# A nanobody against a Salmonella metallopeptidase domain

A methionine, with its long, flexible, nonpolar side chain, sits beside an aspartate in one strand of this site. The target is an M10 family metallopeptidase C-terminal domain-containing protein from Salmonella enterica, and the binder is a 113-residue nanobody.

Target: PENPDTLMDFVSGTDKINVSVAMKNANVGALAFVSEMTGKAGETVLTYDEQSGKGNVAIDLTGDGKADLLIRTYGRVTAEDIVASKN

Starting nanobody: DVQLQASGGGSVQAGGSLRLSCVASQNLSSFKQVGWYRQVPGSQRERVALIYKDITMYAGSVEGRFTISRDNAKNSIYLQMNNLKPEDSAVYYCRAQAEGPYWGQGTQVTVSS

This is the structural model for those sequences.
């Protein structure tokens, strides 16, 4: 699905995306980086479109099998770009 | 038509702290993205921190040391800068994004070793 409010000026590999507050608000203790969502809260799918050069971070915060948080970026996003501290 | 007034810069020794403030002339709650950028002369502005919904984003070089926040009641965006380093010296600009970007005039931060 289209990310309606993208962070088009994010530069992967340089910037960090801190989702810790979103996780706390949703009572999610850890992220699991997966290739597809299976209905477990914390599942995170990272995708990259080589044609457009844009990445996507999709996180299922509620465990319903759908991304509750969508972030579109310029460049590939890796798990190391994401800060998911419980603290 | 939105005007942003940045303040709070100054000189500080390495390891010190500063708190930058940016006051908007309009209701800040209508902007989904707000943030701080910095620029050293001769370089492009670089993103330091931003807020988008309940997501914050930080440059890797400041992550863990800087904290961005907003107070919609005061139409203000803040940047708490801790453990400052000489490489943090720059002019800091606040930014608020709606249809297009709105920028503050900048505030100078100078960190001496």
């Amino acid at each position: 699905p289209e990310n309606p409010d993208t962070l088009m000026d994010f530069v992967s590999g340089t910037d960090k995306i801190n989702v810790s507050v979103a996780m706390k608000n949703a009572n999610v203790g850890a992220l699991a980086f997966v290739s597809e969502m299976t209905g477990k809260a914390g599942e995170t799918v990272l995708t990259y479109d080589e044609q457009s050069g844009k990445g996507n971070v999709a996180i299922d915060l509620t465990g319903d099998g759908k991304a509750d948080l969508l972030i579109r970026t310029y460049g590939r996003v890796t798990a190391e770009d994401i800060v998911a501290s419980k603290n | 038509d939105v005007q942003l007034q940045a303040s709070g810069g100054g000189s500080v020794q390495a390891g010190g702290s500063l708190r930058l403030s940016c006051v908007a002339s309009q209701n800040l709650s209508s902007f989904k993205q707000v943030g701080w950028y910095r620029q050293v002369p001769g370089s492009q502005r670089e993103r330091v921190a931003l807020i988008y919904k309940d997501i914050t984003m930080y440059a890797g070089s400041v992550e863990g040391r800087f904290t961005i926040s907003r107070d919609n009641a005061k139409n203000s965006i803040y940047l708490q800068m801790n453990n400052l380093k000489p490489e943090d010296s720059a002019v800091y600009y606040c930014r608020a994004q709606a249809e297009g970007p709105y920028w503050g005039q900048g505030t100078q931060v100078t960190v001496s070793s």

Every structure and outcome here comes from computation, with nothing measured at the bench. Numbering runs sequentially along each chain, without an antibody scheme. Substitutions are always in the binder, and each trial is made from and compared with the incumbent, the best design so far.

## CDR1 and the far end of CDR2

Trial 1 makes Q33→D/M57→V in the starting design, which has no reliable pose to show contacts. The variant outperforms it in silico and becomes the incumbent. V57 rests against target I17, while D33 finds no stable partner. The nonpolar contact may explain the gain, though neither substitution is tested alone.

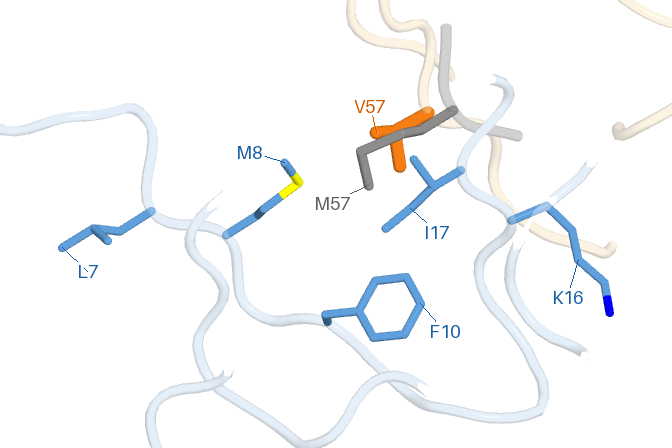
M57→V near target M8, F10 and I17, with the old side chain gray, the new one orange and target residues blue. Dashes in these pictures mark polar contacts in a single prediction; the text follows the consensus of the predictions, so the two can differ.

Trial 2 is A59→F, replacing an alanine that only grazes target T14 and D15. It ranks far higher and is carried forward. F59 lies against target D15, binder G60 and S61 gain backbone hydrogen bonds to D15 and T14, and binder D54 gains one to target A22. Binder R47 loses its salt bridge with D15, and G60 its bond to T14. The broad ring probably settles the whole segment against the target.

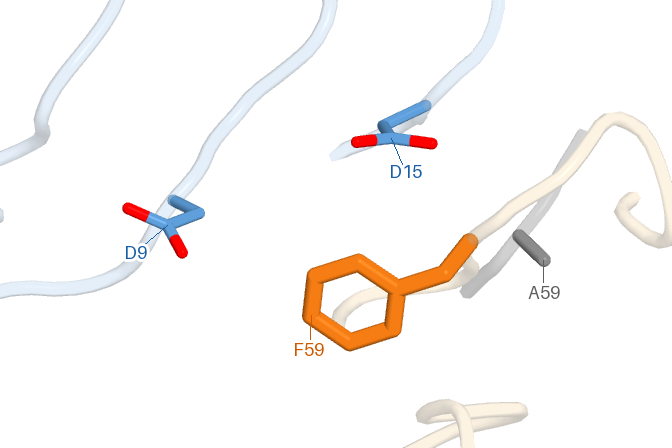
A59→F beside target D9 and D15.

## CDR2 along the target strands

Trial 3 tries K32→Y/I55→P/T56→H. K32 has no lasting contact, I55 packs against target V19, L69 and I71, and T56 pairs its backbone with target N18. The set is computed to be unfavorable. Y32 adds no contact, H56 keeps the pairing, and F59 reaches target M8. P55 loses V19, and binder D54 loses its bond to A22, but no single cause can be picked out.

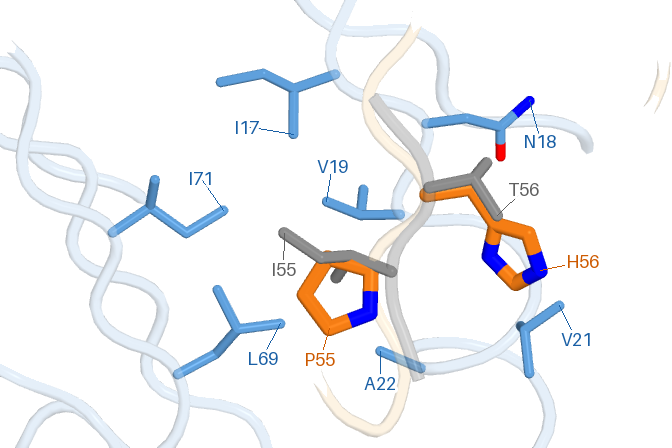
I55→P/T56→H near target N18, V19, L69 and I71.

Trial 4, I55→V, shortens the side chain facing target V19, L69 and I71. It is predicted to be tolerated, with no real gain, so the incumbent stays. Valine reaches the same residues, suggesting that this hydrophobic patch accepts a smaller nonpolar group.

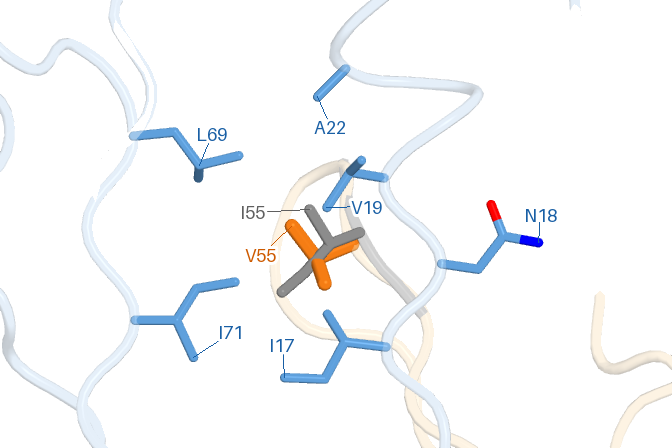
I55→V facing target V19, L69 and I71.

Trial 5 combines Y52→S/K53→G/F59→A. Y52 leans on target T6, K53 brushes E2 and N3, and F59 covers D15. The variant ranks far lower. S52 and A59 hardly reach the target, G53 has no steady partner, and binder D33 comes near the like-charged target D5. Lost aromatic packing is a likely cause, and the returning salt bridge from binder R47 to D15 does not compensate.

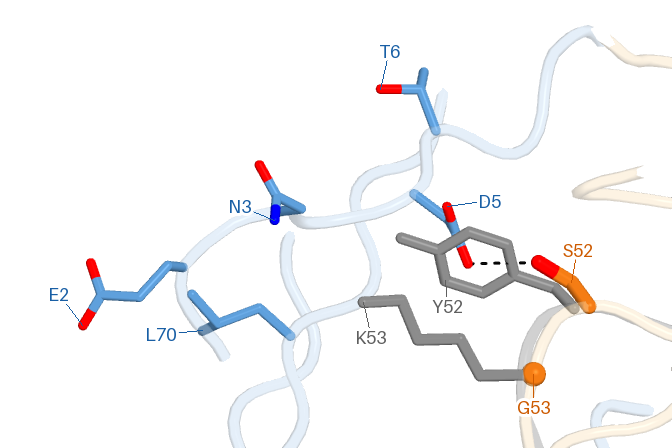
Y52→S/K53→G near target E2, N3, D5 and T6.

In trial 6, D54→L/T56→V/F59→L replaces the residues that hydrogen-bond to target A22 and N25, pair with N18 and cover D15. It underperforms badly in silico. V56 still pairs, but L54 merely packs on A22, L59 makes only glancing contact, and binder V57 leaves target M8 and I17. Leucine may be a poor stand-in for the flat ring.

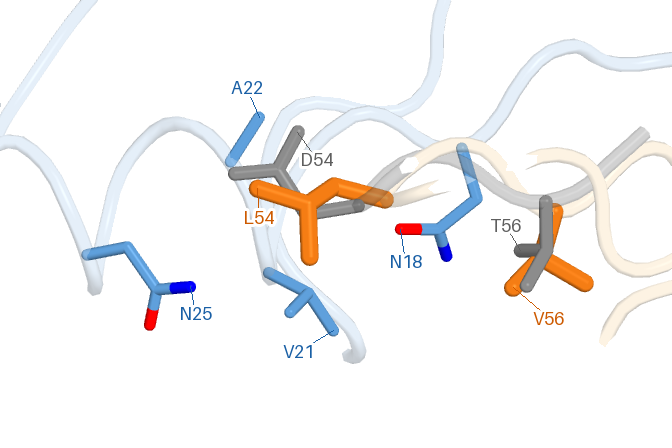
D54→L/T56→V near target N18, A22 and N25.

Trial 7 introduces K53→R/T56→S/V57→L, where the old residues skim target E2 and N3, pair with N18, and pack on M8 and I17. It ranks about level and is not adopted. R53 hydrogen-bonds to the backbone of target D68, S56 keeps the pairing, and L57 retains M8 without I17. Small gains and losses may cancel.

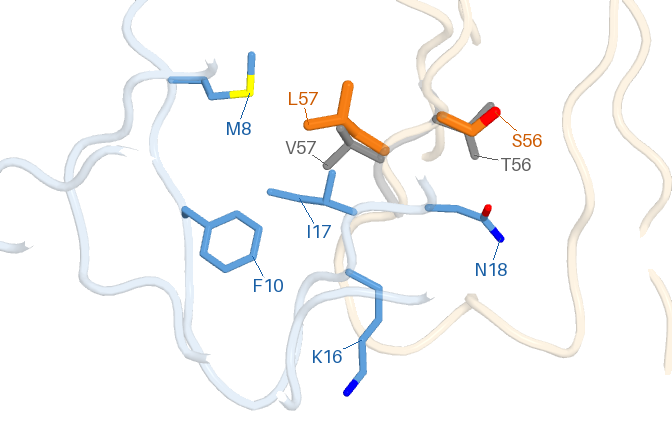
V57→L/T56→S near target M8, I17 and N18.

Trial 8 is K53→N/Y58→K/F59→Y. K53 lightly touches target E2 and N3, Y58 pairs its backbone with K16, and F59 rests on D15. The combination is predicted to be highly damaging. N53 has no stable contact, and K58 and Y59 keep their partners, but binder R47 and S61 lose their bonds to target D9 and T14. A lysine beside target K16 could be repelled, although that is not isolated.

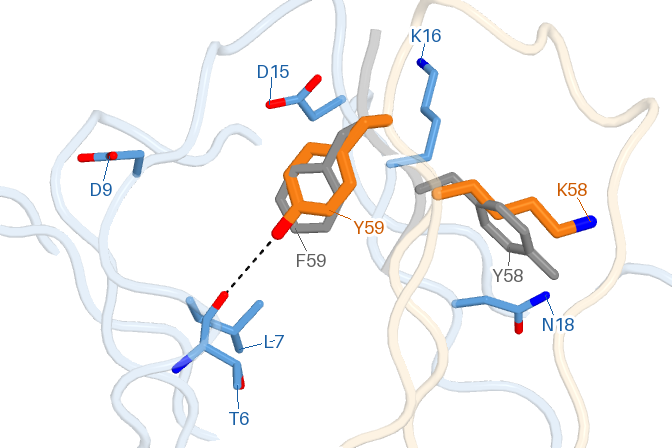
F59→Y/Y58→K near target D9, D15 and K16.

## The turn of CDR2 and its flanks

Trial 9 makes D54→E/I55→S, at the residues bonding to target A22 and N25 and filling the patch of V19, L69 and I71. The pair is computed to be strongly unfavorable. E54 holds A22 but loses N25, and S55 only skims the patch. A small polar side chain probably leaves that greasy surface poorly covered.

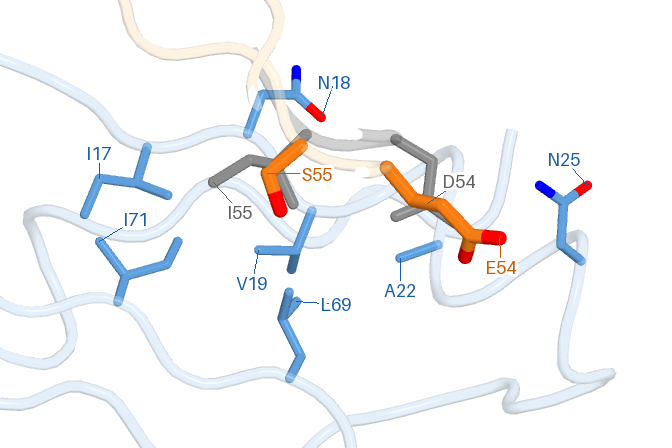
I55→S/D54→E near target V19, A22, N25, L69 and I71.

Trial 10, Y52→A/F59→A, replaces the rings on target T6 and D15. It ranks far below the incumbent. A52 has no steady contact, A59 scarcely reaches T14 and D15, and binder V57 shifts from target M8 to L7. At least one ring appears to matter, and trial 2 points to F59.

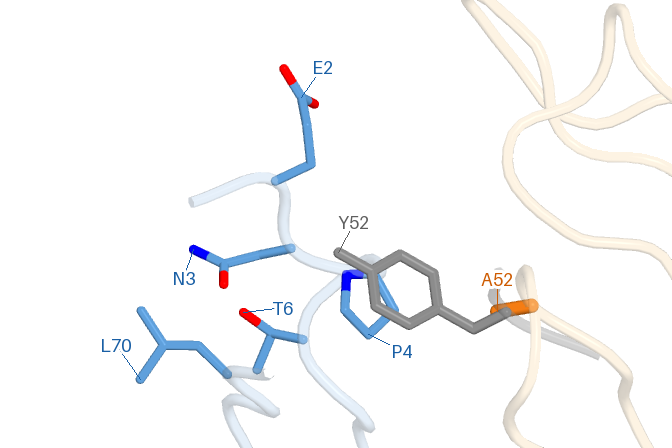
Y52→A near target P4 and T6.

Trial 11 brings D54→M/I55→P/T56→I to the residues engaging target A22 and N25, the hydrophobic patch, and N18. It is predicted to be advantageous and becomes the incumbent. M54 gives up the aspartate's hydrogen bonds to pack on target D68 and L69, P55 covers L69 and I71, I56 keeps the pairing, and binder Y52 gains target M8. Added nonpolar packing plausibly outweighs the lost bonds. P55 also appears in trial 3, so its value may depend on its neighbors.

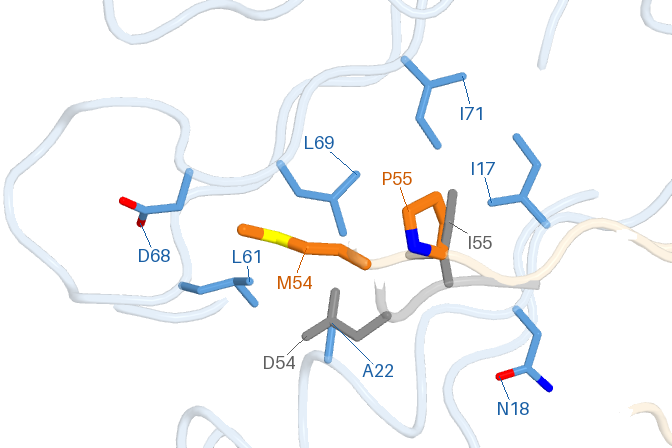
I55→P/D54→M near target A22, D68, L69 and I71.

## The paired backbone and its side chains

Trial 12 tests P55→D/I56→T/Y58→N, where P55 covers target L69 and I71 and the others pair with N18 and K16. It underperforms by a wide margin in silico, and no reliable pose remains. Threonine served at 56 earlier, so a charge against the hydrophobic patch is a likelier culprit, perhaps along with the loss of Y58.

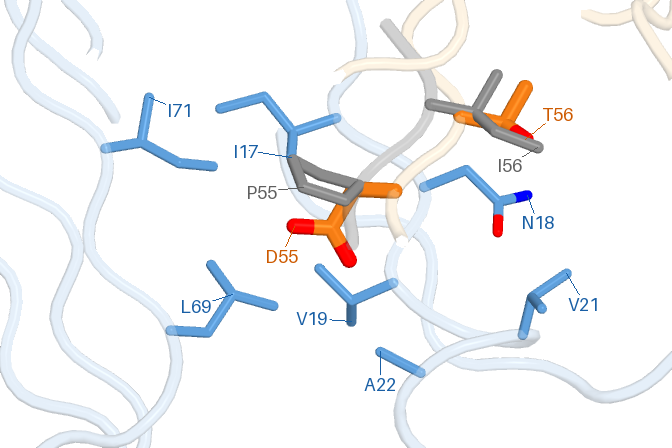
P55→D/I56→T, laid onto the earlier design's pose, near target N18, L69 and I71.

Trial 13 is V57→M/Y58→M. V57 sits against target M8 and I17, and Y58 pairs with K16. The variant ranks far lower, with an uncertain binding mode. The start also had M57 and no settled pose, hinting that methionine fits poorly here, though Y58→M may contribute.

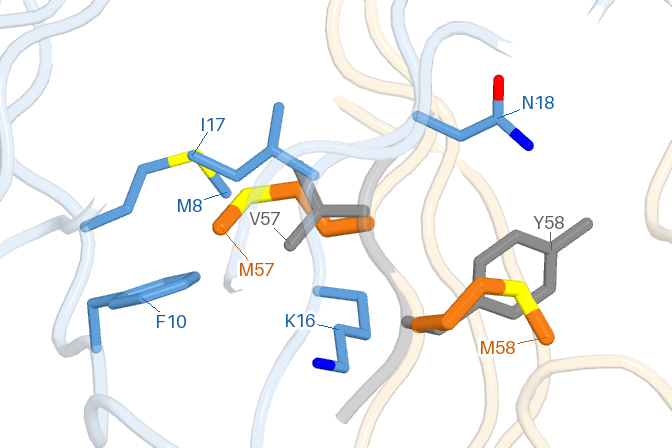
V57→M/Y58→M near target M8, K16 and I17.

In trial 14, Y52→R/I56→L/F59→L alters the pairing residue opposite target N18 and both rings on M8, which also touch T6 and D15 respectively. The change is predicted to be severely damaging. No trustworthy pose emerges, so lost aromatic cover over M8 is only a possible explanation.

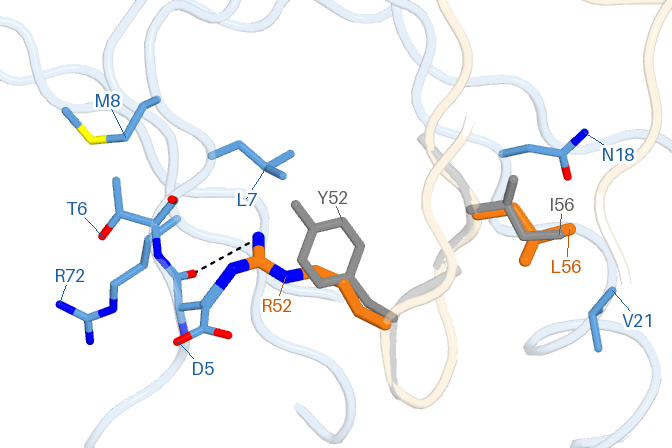
Y52→R/I56→L near target T6, M8 and N18.

Trial 15, M54→L/I56→L, changes the residue on target D68 and L69 and the one paired with N18. Despite its conservative chemistry, it is computed to be very unfavorable. L56 still pairs, but L54 packs on target A22 instead, and binder R47 loses its packing on target D9. Leucine may lack methionine's reach, and it favors a strand less than isoleucine does.

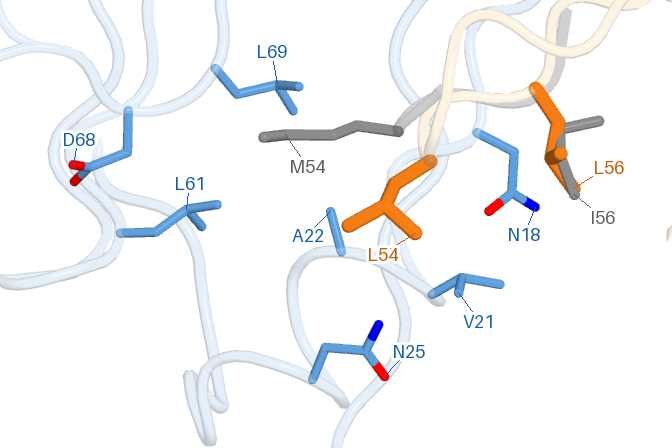
M54→L/I56→L near target N18, A22, D68 and L69.

Trial 16 makes Y52→P/P55→N/V57→A, replacing side chains on target T6, M8, I17, L69 and I71. It ranks much lower. P52 moves to target D5, A57 moves to L7, and N55 keeps only I71, while binder M54 leaves L69. Smaller or more polar residues seem to loosen the hydrophobic center.

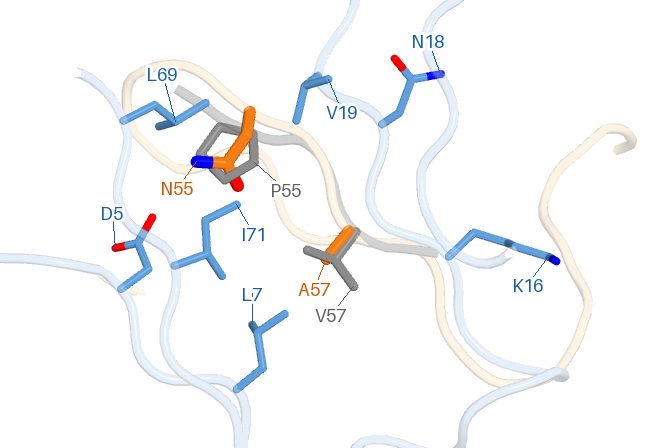
P55→N/V57→A near target L7, L69 and I71.

Trial 17 is I56→R alone, at the residue paired with target N18. It underperforms in silico. R56 keeps the pairing and adds packing on target V21, but binder M54 loses L69 and picks up A22. The long side chain may displace the turn, so an added contact need not help.

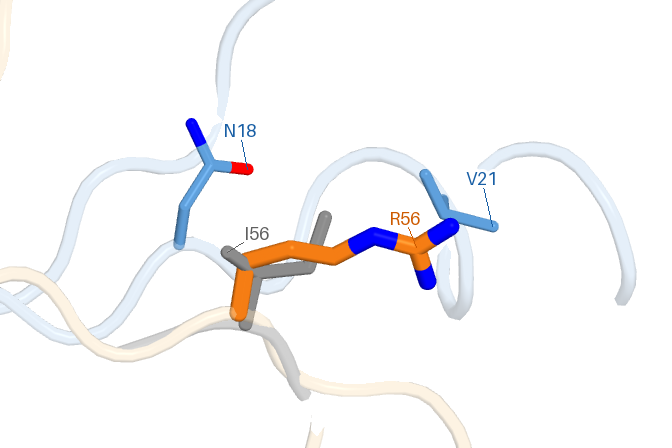
I56→R beside target N18 and V21.

Trial 18 tries I56→E/V57→P, at the residues paired with target N18 and packed on M8 and I17. The variant ranks far lower and cannot be placed with confidence. Proline likely distorts the paired strand, though the glutamate may share responsibility.

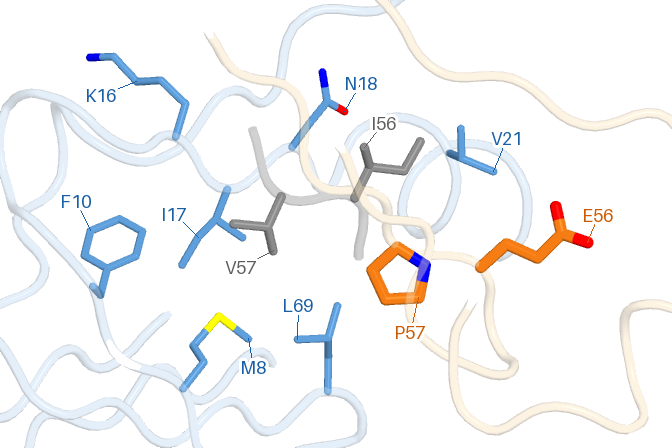
V57→P/I56→E, laid onto the earlier design's pose, near target M8, I17 and N18.

## The interface as a whole

The best design is that of trial 11, carrying Q33→D/D54→M/I55→P/T56→I/M57→V/A59→F. It ranks far above the start, and its predicted interface is confident.

Final nanobody: DVQLQASGGGSVQAGGSLRLSCVASQNLSSFKDVGWYRQVPGSQRERVALIYKMPIVYFGSVEGRFTISRDNAKNSIYLQMNNLKPEDSAVYYCRAQAEGPYWGQGTQVTVSS

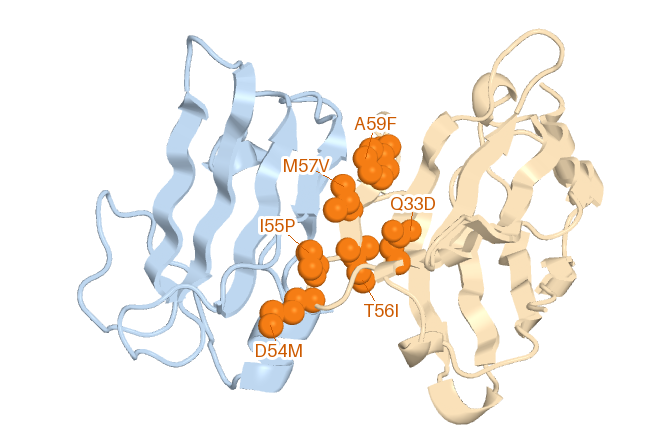
The final complex, with the target pale blue, the binder pale orange and side chains that differ from the start as orange spheres.

The predictions favor a CDR2 that lies along the target like an extra strand, with the backbones of binder I56 and Y58 bonded to target N18 and K16. The binder framework extends this contact: G60 and S61 bond to target D15 and T14, R47 bonds to D9, and E63 packs on K16 and V83.

Among binder side chains, F59 over target M8 and D15 has the clearest support. The predictions also favor Y52 on T6 and M8, a compact aliphatic residue at 57 against M8 and I17, and nonpolar cover for L69 and I71, best supplied by M54 and P55 together with I56. They disfavor shrinking the rings at 52 and 59, polar residues at 55, arginine at 56, proline at 57, leucine at 54 and replacing Y58. Except for arginine at 56, these cautions rest on combined substitutions and are less certain individually.